An isoleucine in a loop of the target, a NUDIX hydrolase from Tissierellia, lay at the heart of the site, close to basic residues on one side and an aromatic patch on the other. The starting design was a helical minibinder of 82 residues. Nothing was measured in a laboratory: all structures were predicted, and each effect was judged from the computed interface.

Target sequence: MLYFRNIVTAFLFYDNQVLLMKRGEDRKIAPGYWFGVGGHMEPEEINNPYSAIYREILEETGISKDKLVDFNLKYIVYNKDPDKDEVVVNHIFFGKLSSKEFVDSDEGKLFWIDKEDALTKEFHPVIKIVLANYFKNKKAEILVGVAHPEEPYTWWYPL

Starting design: STKEKLIAAYEKMLEALENGEDYTEAAIEVERLQAEYAKEDPEYADKVDIDGDAGLLLHAEDFMPKEDLIELIKEEIEELKQ

Predicted starting complex, target first:
């Protein structure tokens, strides 16, 4: 049976810095790895990824949606491991914040990271590819990504 | 009990891992039962990463070798049985 895992992720900017979450070094899986703000979509949110990402941002940072500027869905990435009957669908948002204020959550510690240093951080490979594409490609279009096990590792399709 | 079901789901995942089989269904069941058991046991709730993003257990092989995941699951089963 093919399973779908629906994820929302946000990369939020203030000036030349991006807000990233660092997973604790004491965790058993992915210790010290870096993430955008986000998480699983709830079943009632499946038809509205904006509802899901606003909830995750509020829960993880304390930031309400009225602090978001130019906040838009930019990427939808389909990732299927050939050896697993699961497709991960990640809805990835980019936007700006009107201020740098946030409140840490239990899920990880938040950091303002300079754009030029962001790609030096340890991310899941698919997320790193998305972030690199965003810094390189300034087009307003939404892109659909399909992950592959071989280079270029992600095929991009404009909507 | 939820605890016994969680142990059984971990054991199914472990068996599939050791046999080189697809463990997706077992890992999803572990994830679900972890959430259910955390509602019942505050000590478990404090140490389990239920609200972790991206389903890290099912995708742990993106971060560690298979052998390390097998050992992690064995440790989780042992802790639950104590």
């Amino acid at each position: 049976m093919l399973y779908f895992r629906n994820i929302v992720t946000a990369f939020l900017f203030y000036d030349n810095q991006v807000l990233l979450m660092k997973r604790g070094e004491d965790r058993k899986i992915a210790p010290g790895y870096w993430f955008g703000v986000g998480g699983h979509m709830e079943p009632e949110e499946i038809n509205n990824p904006y509802s899901a990402i606003y909830r995750e941002i509020l829960e993880e940072t304390g930031i309400s949606k009225d602090k978001l500027v130019d906040f838009n869905l930019k990427y939808i990435v389909y990732n299927k491991d050939p050896d697993k009957d699961e497709v991960v669908v990640n809805h990835i948002f980019f936007g700006k914040l009107s201020s740098k204020e946030f409140v840490d959550s239990d899920e990880g510690k938040l950091f303002w990271i300079d754009k030029e240093d962001a790609l030096t951080k340890e991310f899941h490979p698919v997320i790193k590819i998305v972030l690199a594409n965003y810094f390189k490609n300034k087009k307003a279009e939404i892109l659909v990504g399909v992950a592959h096990p071989e280079e270029p590792y992600t095929w991009w399709y404009p909507l | 009990s939820t605890k016994e079901k969680l142990i059984a789901a971990y054991e199914k995942m472990l068996e599939a891992l050791e046999n080189g089989e697809d463990y997706t269904e077992a890992a999803i069941e572990v994830e679900r039962l972890q959430a259910e058991y955390a509602k019942e046991d505050p000590e478990y709730a404090d140490k389990v990463d239920i609200d972790g993003d991206a389903g890290l257990l099912l995708h742990a092989e993106d971060f560690m070798p298979k052998e390390d995941l097998i050992e992690l699951i064995k440790e989780e089963i042992e802790e639950l049985k104590q």

The isoleucine, target Ile29, was surrounded by binder Leu56, Leu57, Ala60 and Met64. Binder helix 2 lay against the target's strand residues Tyr3 and Arg5, and the loop just before that helix met target Lys84 and Asp85. Each variant carried one substitution and was compared with the template, the best design up to that point.

The I28H substitution, in helix 2, improved the modelled interface. Binder Ile28 had rested against target Tyr3, and histidine kept that contact while adding a hydrogen bond to target Glu86. An imidazole ring offers both a flat face for packing and a donor for a carboxylate, which probably suited this mixed surface. Farther away, binder Asp53 came to lie against target Lys28 and formed hydrogen bonds to the backbone of Lys28 and Ile29, so the benefit may not have been wholly local. This variant became the template.

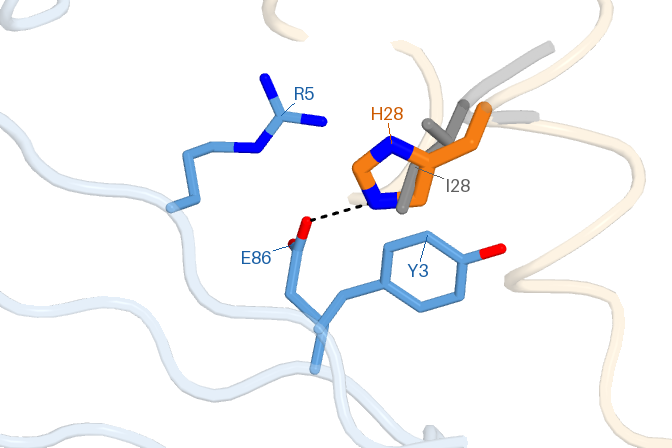
The I28H substitution beside target Tyr3, Arg5 and Glu86, with the old side chain in gray, the new one in orange and target residues in blue. Here and below, any dashes link polar atoms that lie close in one sampled model; only those that persist from model to model count as bonds in the text.

With H28S at the same position, the design was far less likely to bind, by the model. Serine made no stable contact with the target, giving up both the packing on Tyr3 and the bond to Glu86. Binder Thr24 also lost touch with Tyr3, and binder Asp53 with Ile29; a new hydrogen bond from binder His59 to target Arg5 did not compensate. Polarity alone was evidently insufficient, and the position seemed to need a side chain large enough to reach Tyr3, as isoleucine and histidine both had. His28 was retained.

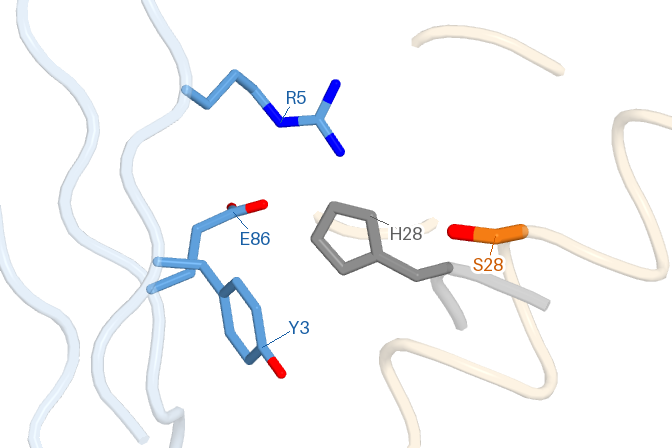
Position 28 of the binder in H28S, with target Tyr3, Arg5 and Glu86.

T24K, one turn earlier in helix 2, gave a much poorer predicted binder. Binder Thr24 had fitted against target Tyr3 and Asp85 and hydrogen-bonded to the Asp85 backbone. The lysine variant could not be placed reliably on the target, so its contacts could not be read. Although lysine might seem a good partner for nearby acidic residues, it probably could not replace a short hydroxyl-bearing side chain in a close fit against the backbone. The template was unchanged.

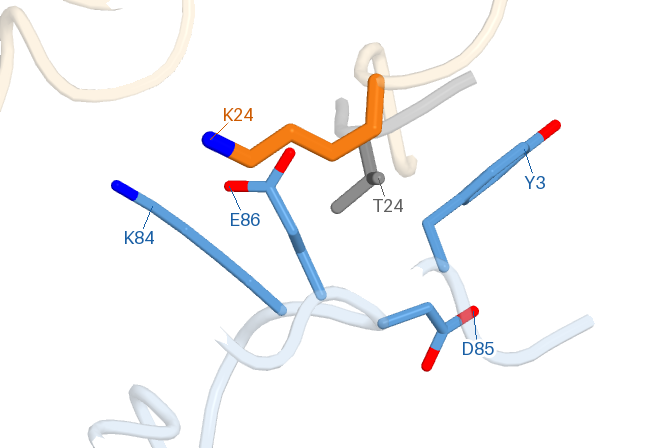
The T24K substitution and target residues Tyr3, Lys84, Asp85 and Glu86.

The F63D variant was predicted to bind far worse. Binder Phe63, in the loop after helix 4, had packed against target Ala30, Tyr33 and His124, and with aspartate there the model found no dependable binding arrangement. A small carboxylate covers little of such a largely nonpolar, aromatic patch and is costly to remove from water, either of which could account for the result. Phenylalanine stayed.

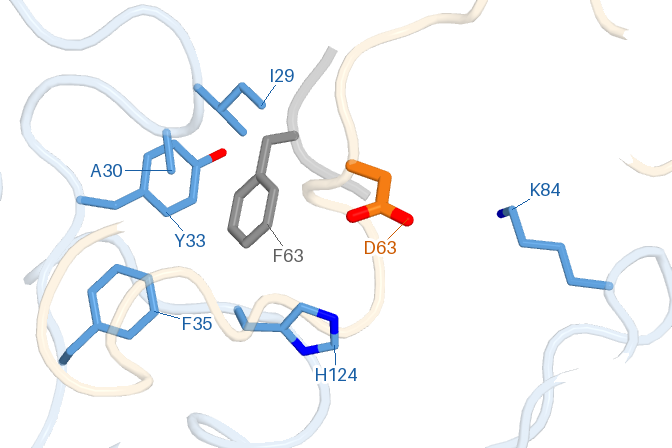
F63D laid onto the pose of the earlier design, near target Ile29, Ala30, Tyr33, Phe35 and His124.

The G55A substitution, in helix 4, was expected to help. Binder Gly55 had only grazed target Arg5 and His40, and alanine did the same, while binder Asp53 lost its packing against target Ile29. The contacts therefore did not explain the gain. Alanine favors helical structure more than glycine does, and it may have steadied the helix that carried Asp53, Leu56 and Leu57. Ala55 joined His28 in the template.

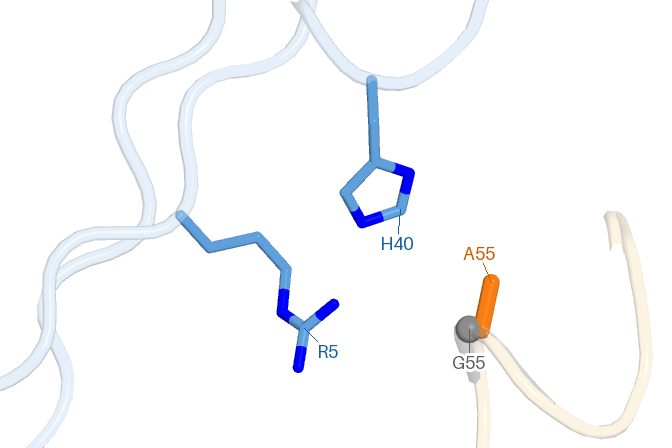
Binder position 55 in G55A, shown with target Arg5 and His40.

Y23N, in the loop before helix 2, left predicted binding about the same. Binder Tyr23 had lain along target Lys84, which the shorter asparagine scarcely reached, and the backbone of binder Leu58 lost its hydrogen bond to that lysine. At the same time, binder Glu61 formed a salt bridge with Lys84 and binder Leu72 met target Ile29. These changes may have offset one another, or the tyrosine contact may have contributed little. The substitution was not carried forward.

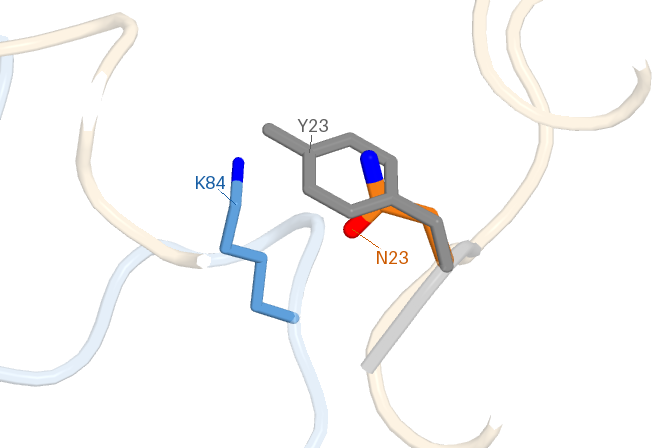
The Y23N substitution next to target Lys84.

D22N, in the same loop, produced a better predicted binder. Binder Asp22 had placed a negative charge close to target Asp85. Asparagine, similar in size but neutral, formed hydrogen bonds to Asp85 and to the backbone of target Asp83. The likely explanation was that a repulsion had been exchanged for an amide able to donate to this acidic loop. The gain came despite loss of the bond between the binder's Leu58 backbone and target Lys84. The template now carried Asn22, His28 and Ala55.

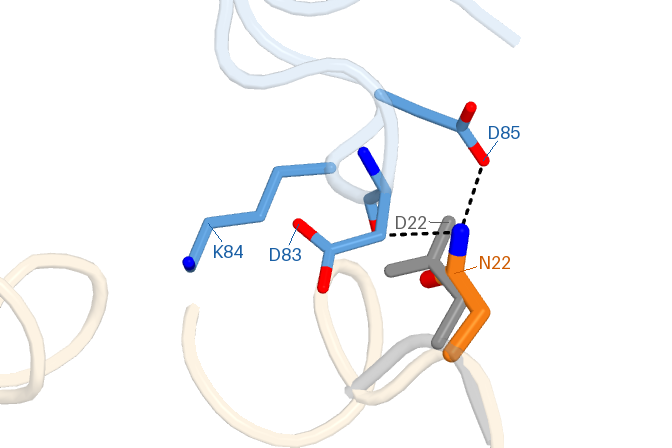
D22N alongside the target loop residues Asp83, Lys84 and Asp85.

The modelled interface deteriorated with L56F, in helix 4. Binder Leu56 had packed against target Arg23 and Ile29, whereas phenylalanine lay against target Arg5 and His40 instead. The larger, rigid ring apparently did not fit the space that leucine had filled, and its new partners did not make up for those it left. Nor did a salt bridge gained between binder Glu79 and target Lys28. Leucine was kept.

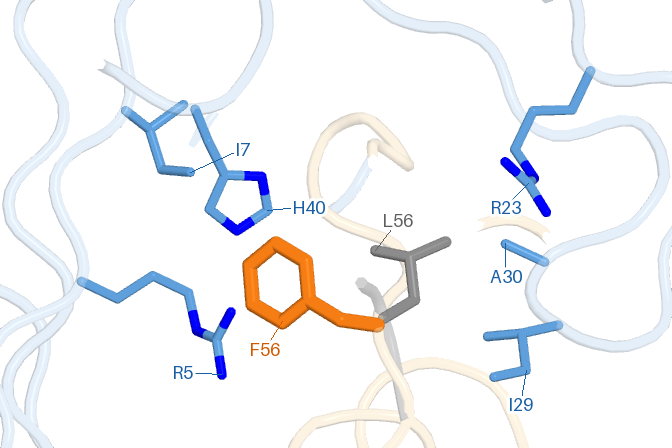
The L56F substitution among target Arg5, Ile7, Arg23, Ile29, Ala30 and His40.

H59E, in the loop following helix 4, was expected to hurt. Binder His59 had hydrogen-bonded to target Glu86 and touched target Val88, and glutamate preserved only the Val88 contact. A carboxylate cannot ordinarily donate a hydrogen bond and would tend to repel Glu86, which offered a plausible reason for the decline. Binder Leu57 also came away from target Ile29, although the Leu58 backbone regained its bond to target Lys84. His59 remained in the template.

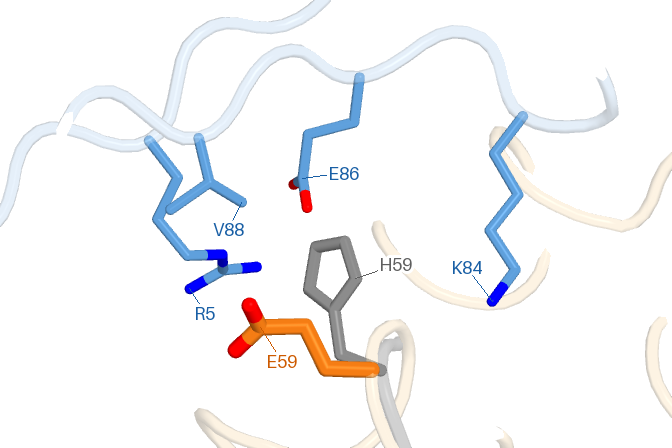
Binder position 59 in H59E, with target Arg5, Lys84, Glu86 and Val88.

The D53E variant, altered in helix 4, was less likely to bind, by the model. Binder Asp53 had formed a salt bridge with target Arg23, bonded to the backbone of target Lys28 and Ile29, and packed on Lys28. Glutamate kept all of this and added packing against target Arg27 and Ile29. Other binder residues, however, lost packing: Asp49 with Arg27, Leu57 with Ile29, and Glu76 with Lys28. The extra methylene may have held the target loop slightly away from the rest of the binder, so that a gain at one residue came at the expense of others. Aspartate was retained.

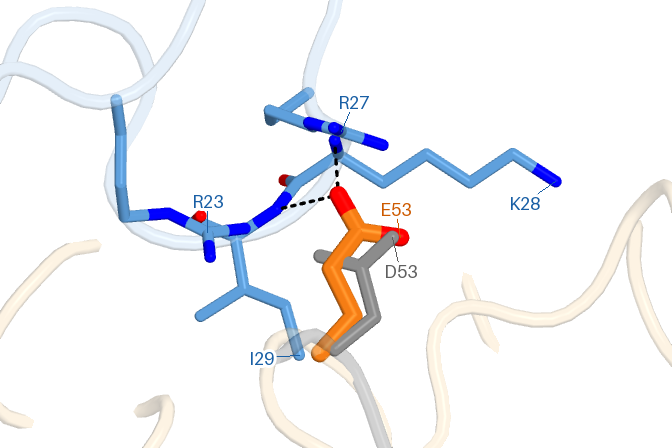
The D53E substitution with target Arg23, Arg27, Lys28 and Ile29.

D62V made no appreciable difference to the modelled interface. Binder Asp62, a loop residue, had packed against and hydrogen-bonded to target His124, but had also sat near the like charge of target Asp81. Valine gave up the favorable and unfavorable contacts together and rested on target Pro125. The effects may have cancelled, suggesting that removing an acid near another acid need not help when it also makes useful contacts. The template kept Asp62.

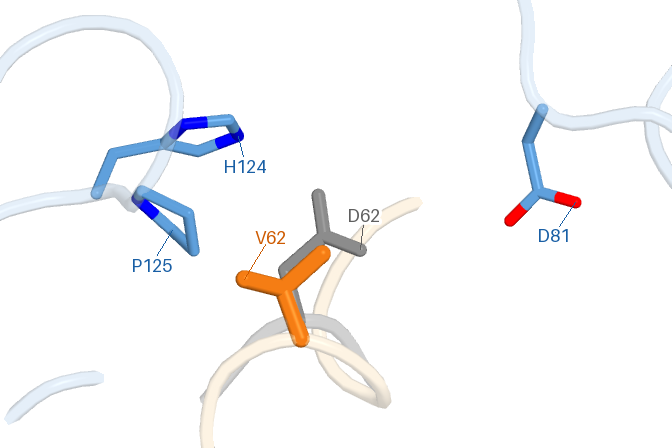
D62V in the neighborhood of target Asp81, His124 and Pro125.

With D49F, in a binder loop, the design was predicted to bind much worse. Binder Asp49 had formed salt bridges with target Arg23 and Arg27 and packed against the latter, while phenylalanine found no lasting partner. Binder Asp53 also lost its packing on target Lys28 and its bonds to the backbone of Lys28 and Ile29, although binder Glu79 gained a salt bridge with Lys28. Asp49 thus appeared both to balance the arginines' charge and to help position the target loop for Asp53. The substitution was discarded.

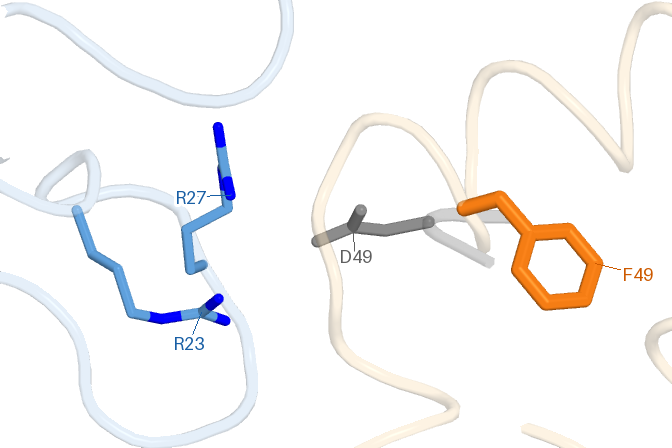
The D49F substitution opposite target Arg23 and Arg27.

F63L yielded a poorer predicted binder. Leucine still reached target Tyr33 and His124 but lost the contact that binder Phe63 had made with Ala30. Binder Asp62 also lost its packing and hydrogen bond with His124, and binder Leu57 its contact with target Ile29. The decline was milder than with aspartate, consistent with a patch that preferred nonpolar side chains and was covered better by a broad ring than by a branched chain. Phe63 was again kept.

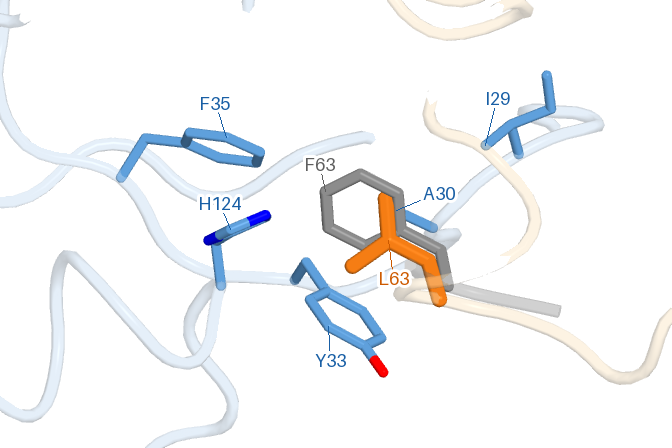
Binder position 63 in F63L, with target Ile29, Ala30, Tyr33, Phe35 and His124.

The E25G variant, altered in helix 2, was about as likely to bind as the template, by the model. Binder Glu25 had made only marginal contact with target Tyr3, and glycine did likewise. The side chain seemed to contribute little, in contrast to its neighbors at positions 24 and 28, and any cost of glycine to the helix was not apparent. The template was not updated.

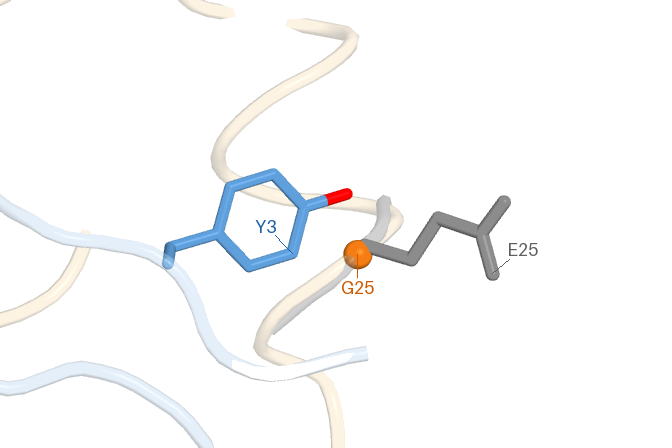
The E25G substitution near target Tyr3.

F63Y had essentially no effect on predicted binding. Tyrosine reproduced the packing of binder Phe63 against target Ala30, Tyr33 and His124 and also touched Ile29, while binder Glu25 settled against target Tyr3. These additions brought no clear benefit. Together with the aspartate and leucine variants, the result suggested that the aromatic ring was the important feature and that a hydroxyl on it was tolerated. Phenylalanine remained.

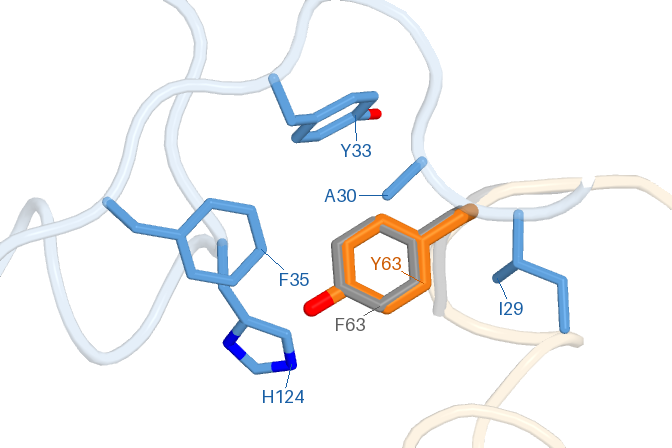
F63Y among target Ile29, Ala30, Tyr33, Phe35 and His124.

The best design overall combined I28H, G55A and D22N. It was predicted to bind far better than the starting design, and its interface was modelled with confidence.

Final design: STKEKLIAAYEKMLEALENGENYTEAAHEVERLQAEYAKEDPEYADKVDIDGDAALLLHAEDFMPKEDLIELIKEEIEELKQ

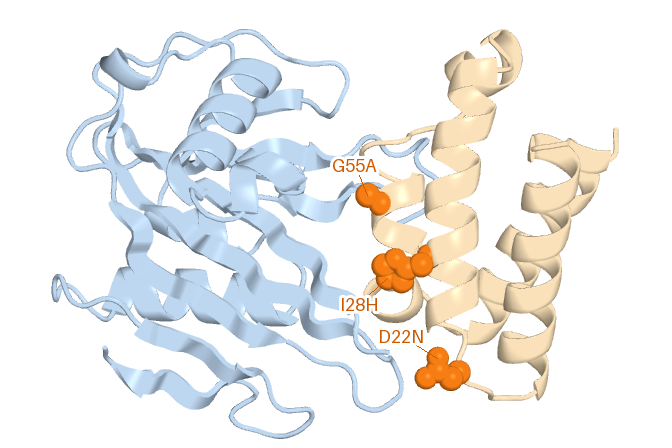
The whole final complex, with the target in pale blue, the binder in pale orange and the side chains that differ from the start as orange spheres.

For this target, the predictions favored a nonpolar cluster around Ile29, with leucine preferred to phenylalanine at binder position 56, and an aromatic ring at position 63 to cover target Ala30, Tyr33 and His124. They favored short acidic side chains at binder positions 49 and 53, facing target Arg23, Arg27 and the backbone of Lys28 and Ile29. Toward target Tyr3 and the acidic stretch from Asp83 to Glu86, they favored hydrogen-bond donors of suitable size: Asn22, Thr24, His28 and His59 on the binder. Alanine was preferred to glycine at binder position 55, while positions 23, 25 and 62 tolerated the substitutions tried. The changes to avoid, by the model, were acids facing target Asp85, Glu86 or the aromatic patch, loss of the acid facing the arginines, a side chain too small to reach Tyr3 from position 28, and longer or bulkier residues at the closely fitted binder positions 24, 53 and 56.